Client: The target is a DUF98 domain-containing protein from Planctomycetia: MNGPEIEELLALFPGEPLAVSVVPADALPEPYRNLLVHEHHMTVTVEAHYRGPVDVRVLQSRRENSHYSREILLIHRSTHKVVQSGIVRIDLSLTSPEVREEILAERTPLGRILIDRGVMRRVHPTAYLRIEPGNRTEEWFGQRAVCYGRLAVLVLDERPAIEVLEVVAP

The starting nanobody, numbered sequentially like the target, is: EVQLVESGGGLVQPGGSLTLSCAASGFTVSRRIMAWYRQAPGKKRELVAFIFVSGSTLYMDSVKGRFTISRDNAKNSVYLQMNSLRAEDTAVYYCAASKRGIWDLSWGQGTLVTVSS

Predicted starting complex, target first:
């Protein structure tokens, strides 16, 4: 049974079920521990690991009041492989107009926007996840394999502004 | 009905220590994101610390290393241990529990902490 934080994010974009358990960081096998156990943006981390830029594909998005949410894939540009999936919920009222406009344009990975705009931010992982093979991970990555991920909160200018679920490709 | 009742506030000298308590009812603290916020006179209410469902904690830079958030699931309570207190820590401290995400919170009544010589 998934925890309430995960279920809340999944409920933003209903789809195939996801069977998730919280695990300690040292239970993550490599390379997934290296990809997930850090306080950096996942965009930068996956670009370093796969040695090249990634593009964002927004699968679904929704706007509710000041909150913007999206389900995304990060795709390695040169190989066209999906390297990460994610669900993000952002309080847009805590972002500058320039950052907000770039987020809503849905063209650039969130981590890239924040880095390029010099946003004062901290990435705070809040849980590490083991995800059982299933239809949803197959939809994301094209295969049924155990996946690993994390939950994180991003603090912008000392305010908690972003909740994210990030799942790396098997 | 969700209720959060803070206690343990008071007057303390700089460099001193204080433990705040938050007794919760109407929900299980281990199933919610729990938080301490504070509001100093003339300032907006600001985050002090979160404890997430996983047990992971997040502290604002101004309190990191001095304050510790914890929870006791058996007592359905959350605590804030405050050490090395400074005058700028003077505030009303609020316990909070998530309803939906990190922004939609239920609040307690607050407990006053005054750090003064």
């Amino acid at each position: 049974m998934n925890g309430p934080e995960i279920e809340e994010l999944l409920a933003l974009f209903p789809g195939e079920p996801l069977a998730v358990s919280v695990v300690p960081a040292d239970a993550l096998p490599e390379p997934y521990r290296n990809l997930l156990v850090h306080e950096h943006h996942m965009t930068v981390t996956v670009e370093a690991h796969y040695r090249g830029p990634v593009d964002v594909r927004v699968l679904q998005s929704r706007r509710e009041n000041s909150h913007y949410s999206r389900e995304i894939l990060l795709i390695h540009r040169s190989t066209h492989k999906v390297v990460q999936s994610g669900i993000v919920r952002i309080d847009l009222s805590l972002t500058s107009p320039e950052v907000r406009e770039e987020i809503l344009a849905e063209r650039t990975p969130l981590g890239r926007i924040l880095i390029d705009r010099g946003v004062m931010r901290r990435v705070h992982p809040t849980a590490y996840l083991r995800i059982e093979p299933g239809n949803r991970t197959e939809e994301w990555f094209g295969q049924r394999a155990v996946c690993y991920g994390r939950l994180a909160v991003l603090v912008l200018d000392e305010r908690p502004a972003i909740e994210v679920l990030e799942v790396v490709a098997p | 009905e969700v209720q959060l009742v803070e206690s343990g506030g008071g007057l303390v000298q700089p460099g001193g220590s204080l433990t705040l308590s938050c007794a919760a009812s109407g929900f299980t603290v281990s199933r919610r994101i729990m938080a301490w916020y504070r509001q100093a006179p003339g300032k907006k209410r600001e985050l002090v610390a979160f404890i997430f469902v996983s047990g992971s904690t997040l502290y604002m830079d101004s309190v990191k290393g001095r304050f510790t958030i914890s929870r006791d699931n058996a007592k359905n309570s959350v605590y804030l241990q405050m050490n090395s207190l400074r005058a700028e820590d003077t505030a009303v401290y609020y316990c909070a529990a998530s309803k939906r995400g990190i922004w939609d919170l239920s609040w307690g009544q607050g407990t006053l902490v005054t750090v003064s010589s």

Consultant: Every structure and binding effect here is computed, and none is measured.

Client: The first variant changes R to W at position 100. The binder's arginine rests against target E8, near the like-charged R89. Is this predicted to strengthen or weaken binding?

Consultant: It is predicted to weaken it greatly, leaving no reliable binding geometry, so R100 stays. Arginine's attraction to the acidic E8 may outweigh any repulsion from R89.

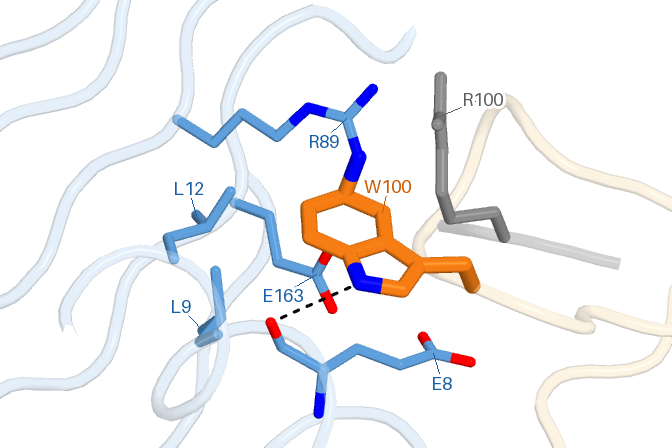
R to W at position 100, with the old side chain gray, the new one orange, and target residues including E8 and R89 blue. The close-ups each come from a single predicted structure, whose polar contacts are dashed; the description keeps to bonds found in a majority of the models.

Client: Binder F52 lies against target T126 and V153, and binder L58 against target H124. Would a variant changing F to M at position 52 and L to Q at position 58 be expected to bind any differently?

Consultant: Yes, far more weakly in the prediction, with no dependable placement. Either mutation could loosen the packing, and neither is kept.

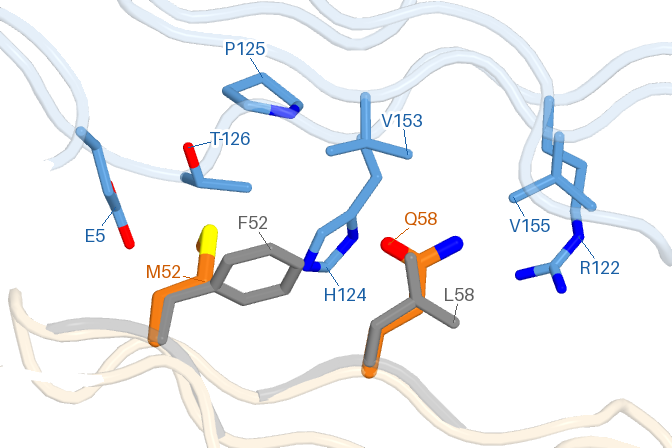
F to M at position 52 and L to Q at position 58, overlaid on the earlier pose beside target H124, T126 and V153.

Client: Is poorer binding expected from F to Y at position 52 alone, at that same T126 and V153 patch?

Consultant: Yes, predicted binding is much weaker, so F52 remains. The pose is uncertain, but the added hydroxyl may lack room or a polar partner.

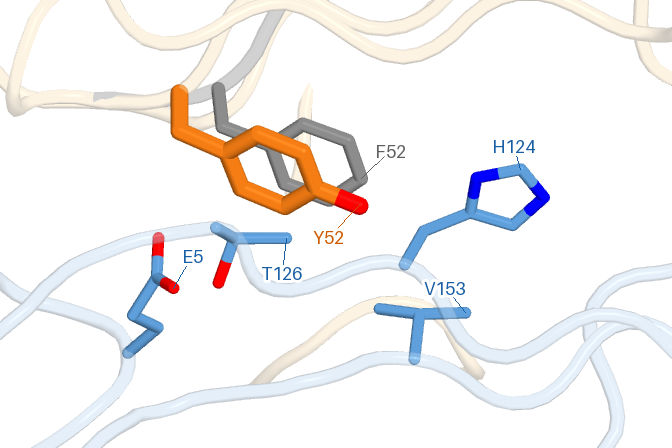
F to Y at position 52, near target T126 and V153.

Client: Binder G101 makes a backbone hydrogen bond to target E8. Would G to Y at position 101 hurt the modelled grip?

Consultant: Yes, predicted binding falls sharply, and the mutation is dropped. No clear pose emerges; perhaps the large ring crowds the target or distorts the binder's CDR3 loop.

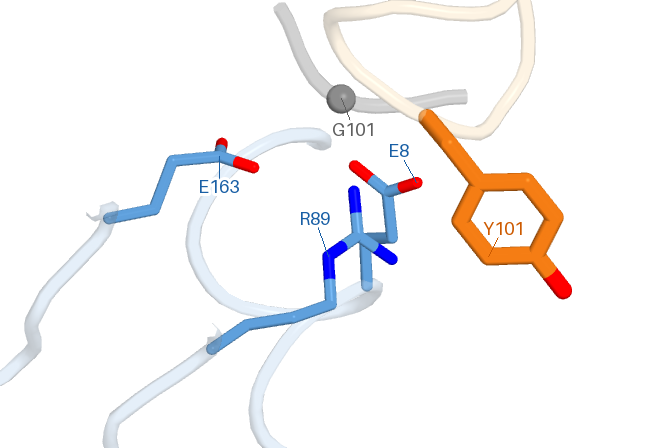
G to Y at position 101, overlaid on the earlier pose beside target E8, R89 and E163.

Client: Binder W103 touches target H67, R89, D91 and P160 through E163, and hydrogen-bonds to the P160 backbone. Is W to Q at position 103 predicted to strengthen or weaken binding?

Consultant: It is predicted to strengthen it, and this becomes the working design. Q103 touches only target H67 and D91, while binder S54 loses contact with target A127. These losses don't explain the gain, though a smaller, polar side chain may suit such polar neighbours.

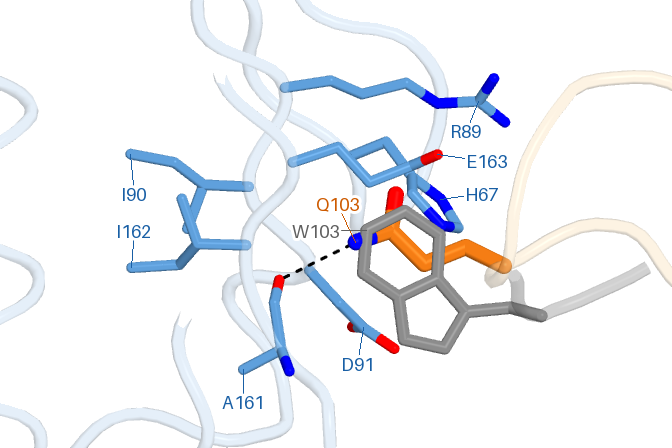
W to Q at position 103, near target H67, R89 and D91.

Client: Binder Y59 grazes target R122. Binder I102 sits against target V153, P160 and E163, with a backbone hydrogen bond to E163. Would Y to Q at position 59 with I to R at position 102 change the working design's predicted binding?

Consultant: Yes, modelled binding is much weaker, without a credible pose, and both are discarded. Arginine may fit poorly against valine and proline, but its effect isn't isolated.

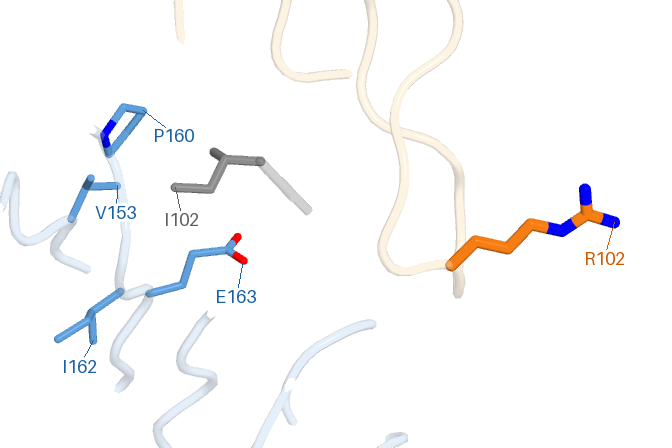
I to R at position 102, overlaid on the earlier pose beside target V153, P160 and E163.

Client: Take F to L at position 52, which meets target T126 and V153, with K to Q at position 99, which brushes target E8. Is this variant expected to bind less well?

Consultant: Yes, a large loss is predicted, and the binder's placement is unclear. Leucine may not replace the ring's flat surface, although the other mutation could contribute. Neither carries forward.

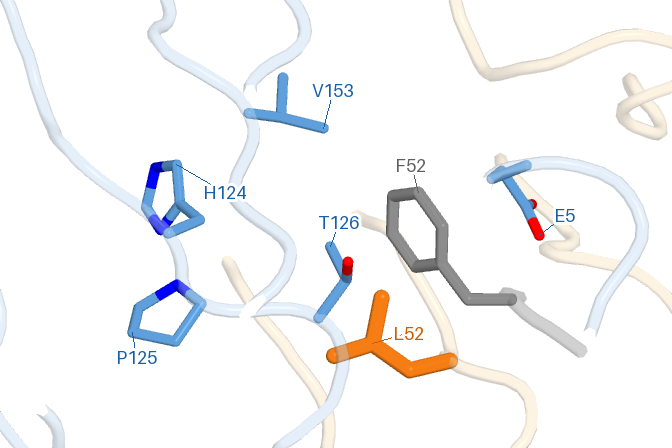
F to L at position 52, near target T126 and V153.

Client: Would F to H at position 52, putting a different ring on that patch, hurt the predicted grip?

Consultant: Yes, it is expected to weaken binding severely, with no trustworthy pose. Histidine is probably too polar here, and the working design keeps F52.

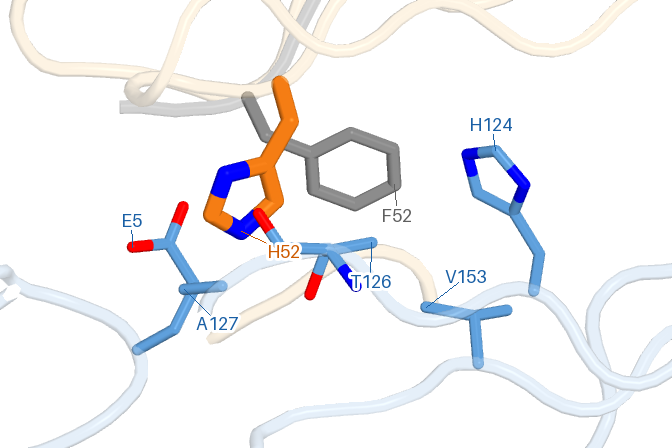
F to H at position 52, near target H124, T126 and V153.

Client: What about Y to T at position 59, at the edge of target R122, with G to D at position 101, whose backbone bonds to target E8? Is the pair predicted to strengthen or weaken binding?

Consultant: It is predicted to weaken it greatly, with no settled arrangement, so both are left out. The target's acidic E8 and E163 might repel aspartate, but the two mutations can't be separated.

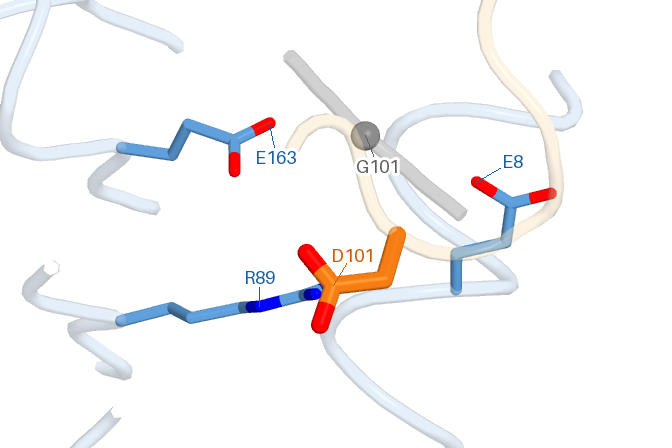
G to D at position 101, overlaid on the earlier pose beside target E8, R89 and E163.

Client: Binder V53 contacts P4 and E5 on a target helix, with a backbone hydrogen bond to E5. Binder T57 makes one to target H124. Would V to T at position 53 with T to L at position 57 change modelled binding?

Consultant: Yes, predicted binding is stronger, and both join Q103 in the working design. Those contacts persist, and T53 adds a hydrogen bond to target E5. Threonine offers a hydroxyl on a valine-like shape, a plausible explanation, though L57 may also contribute.

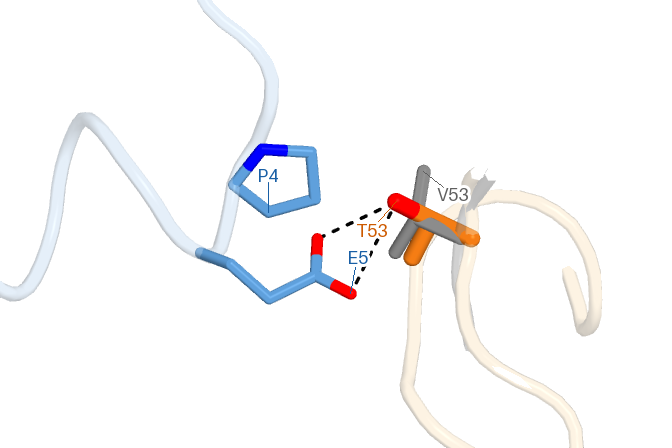
V to T at position 53, near target P4 and E5.

Client: Binder T53 now holds target P4 and E5, while binder S56 touches target T126 and hydrogen-bonds to H124 and the P125 backbone. Is a variant changing T to S at position 53 and S to A at position 56 expected to bind less well?

Consultant: No, predicted binding is comparable, and the working design stands. S53 keeps its hydrogen bonds but stops packing against target E5, A56 retains only the T126 contact, and binder M60 reaches target V155. The bonds from S56 may be dispensable, or their loss offset.

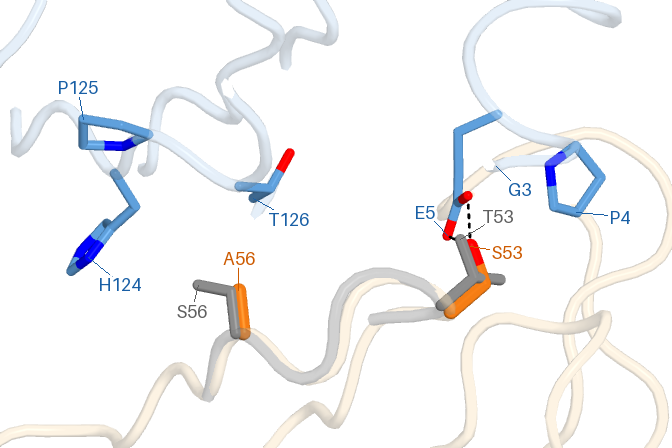
T to S at position 53 and S to A at position 56, near target P4, E5, H124 and T126.

Client: Would F to T at position 52, taking the ring off target T126 and V153, hurt the modelled grip?

Consultant: Yes, computed binding weakens, so F52 stays. T52 touches T126 but misses V153. Binder F50 leaves target P160, and binder S54 and S56 lose hydrogen bonds. Binder Y37 now meets P160, while binder L47 forms a backbone bond with target E158 and binder E46 nears that like charge. The smaller residue seems to let the interface shift.

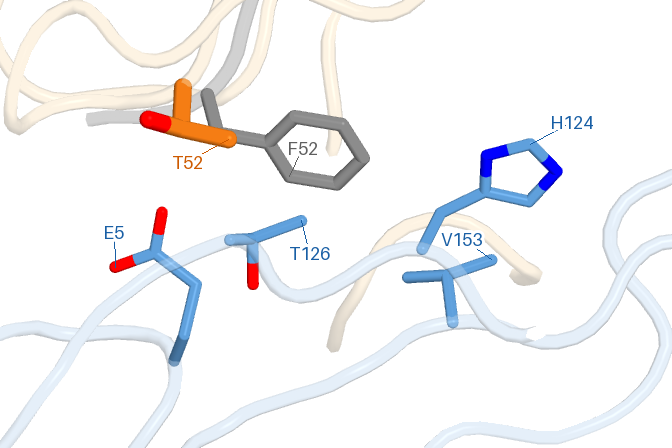
F to T at position 52, near target T126 and V153.

Client: Is Y to E at position 59, where tyrosine only skims target R122, predicted to strengthen or weaken binding?

Consultant: It is predicted to weaken it, and Y59 is retained. Despite its opposite charge, glutamate makes no lasting contact with R122 or anything else on the target. The contacts don't readily explain the loss.

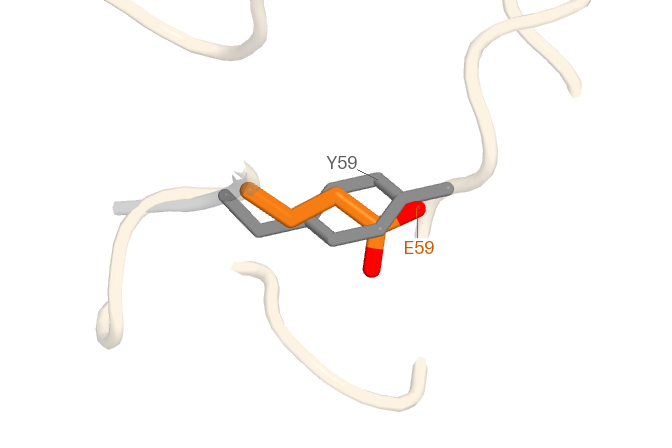
Y to E at position 59, with no target residue close enough to draw.

Client: Would G to T at position 101, where glycine's backbone bonds to target E8, leave predicted binding any different?

Consultant: Yes, it is modelled as stronger, and T101 enters the working design. It trades that bond for packing against target H67 and R89. Binder Q103 stops packing against H67, and binder D61 is no longer near the like-charged target E158. A compact, neutral side chain may fill space that tyrosine or aspartate would suit poorly.

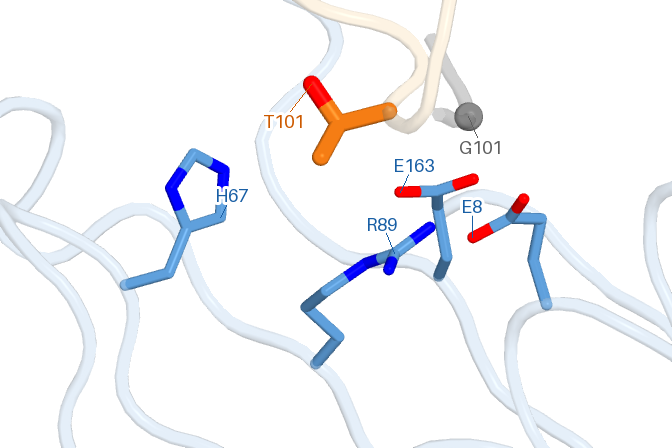
G to T at position 101, near target E8, H67 and R89.

Client: Consider T to Y at position 53, which engages target P4 and E5, with S to T at position 56, which engages target H124, P125 and T126. Is this variant expected to bind less well?

Consultant: Yes, predicted binding is far weaker, with no convincing pose, so neither is adopted. Smaller residues are tolerated at these positions, which suggests crowding at one or both.

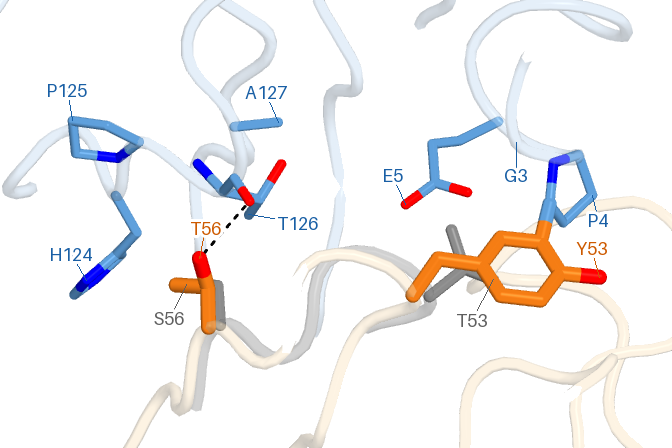
T to Y at position 53 and S to T at position 56, near target P4, E5, H124 and T126.

Client: Which design is best overall?

Consultant: The one carrying T53, L57, T101 and Q103, with a confidently modelled interface and far better predicted binding than the start: EVQLVESGGGLVQPGGSLTLSCAASGFTVSRRIMAWYRQAPGKKRELVAFIFTSGSLLYMDSVKGRFTISRDNAKNSVYLQMNSLRAEDTAVYYCAASKRTIQDLSWGQGTLVTVSS

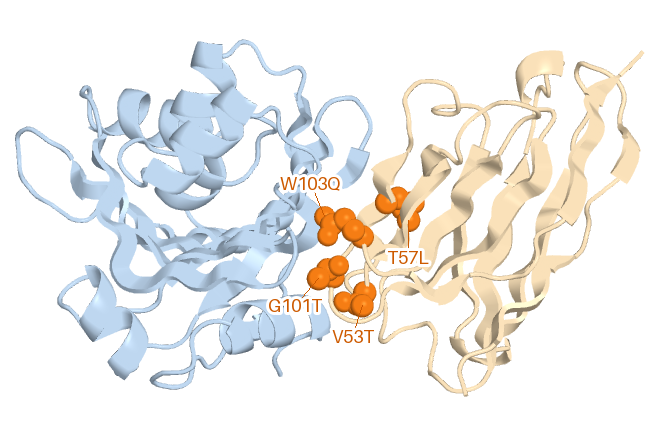
The final complex, with the target pale blue, the binder pale orange and the mutated side chains as orange spheres.

Client: What does this target want from a binder?

Consultant: The predictions favor a hydrophobic centre on the target's strands: binder F52 against T126 and V153, I102 against V153 and P160, L47 and F50 against P160, and L58 against H124. No variant replacing F52 matches it.

Around that centre they favor compact or polar residues. In the final model, binder T53 hydrogen-bonds to target E5, binder T101 rests against target H67 and R89, and binder Q103 hydrogen-bonds to target H67 and the backbone of P160 and A161. Binder R100 and D61 form salt bridges with target E8 and R122, respectively.

In the binder, the predictions disfavor tryptophan at 100, tyrosine at 101 and glutamate at 59. On paired evidence only, they also caution against aspartate at 101, arginine at 102 and extra bulk at 53 and 56.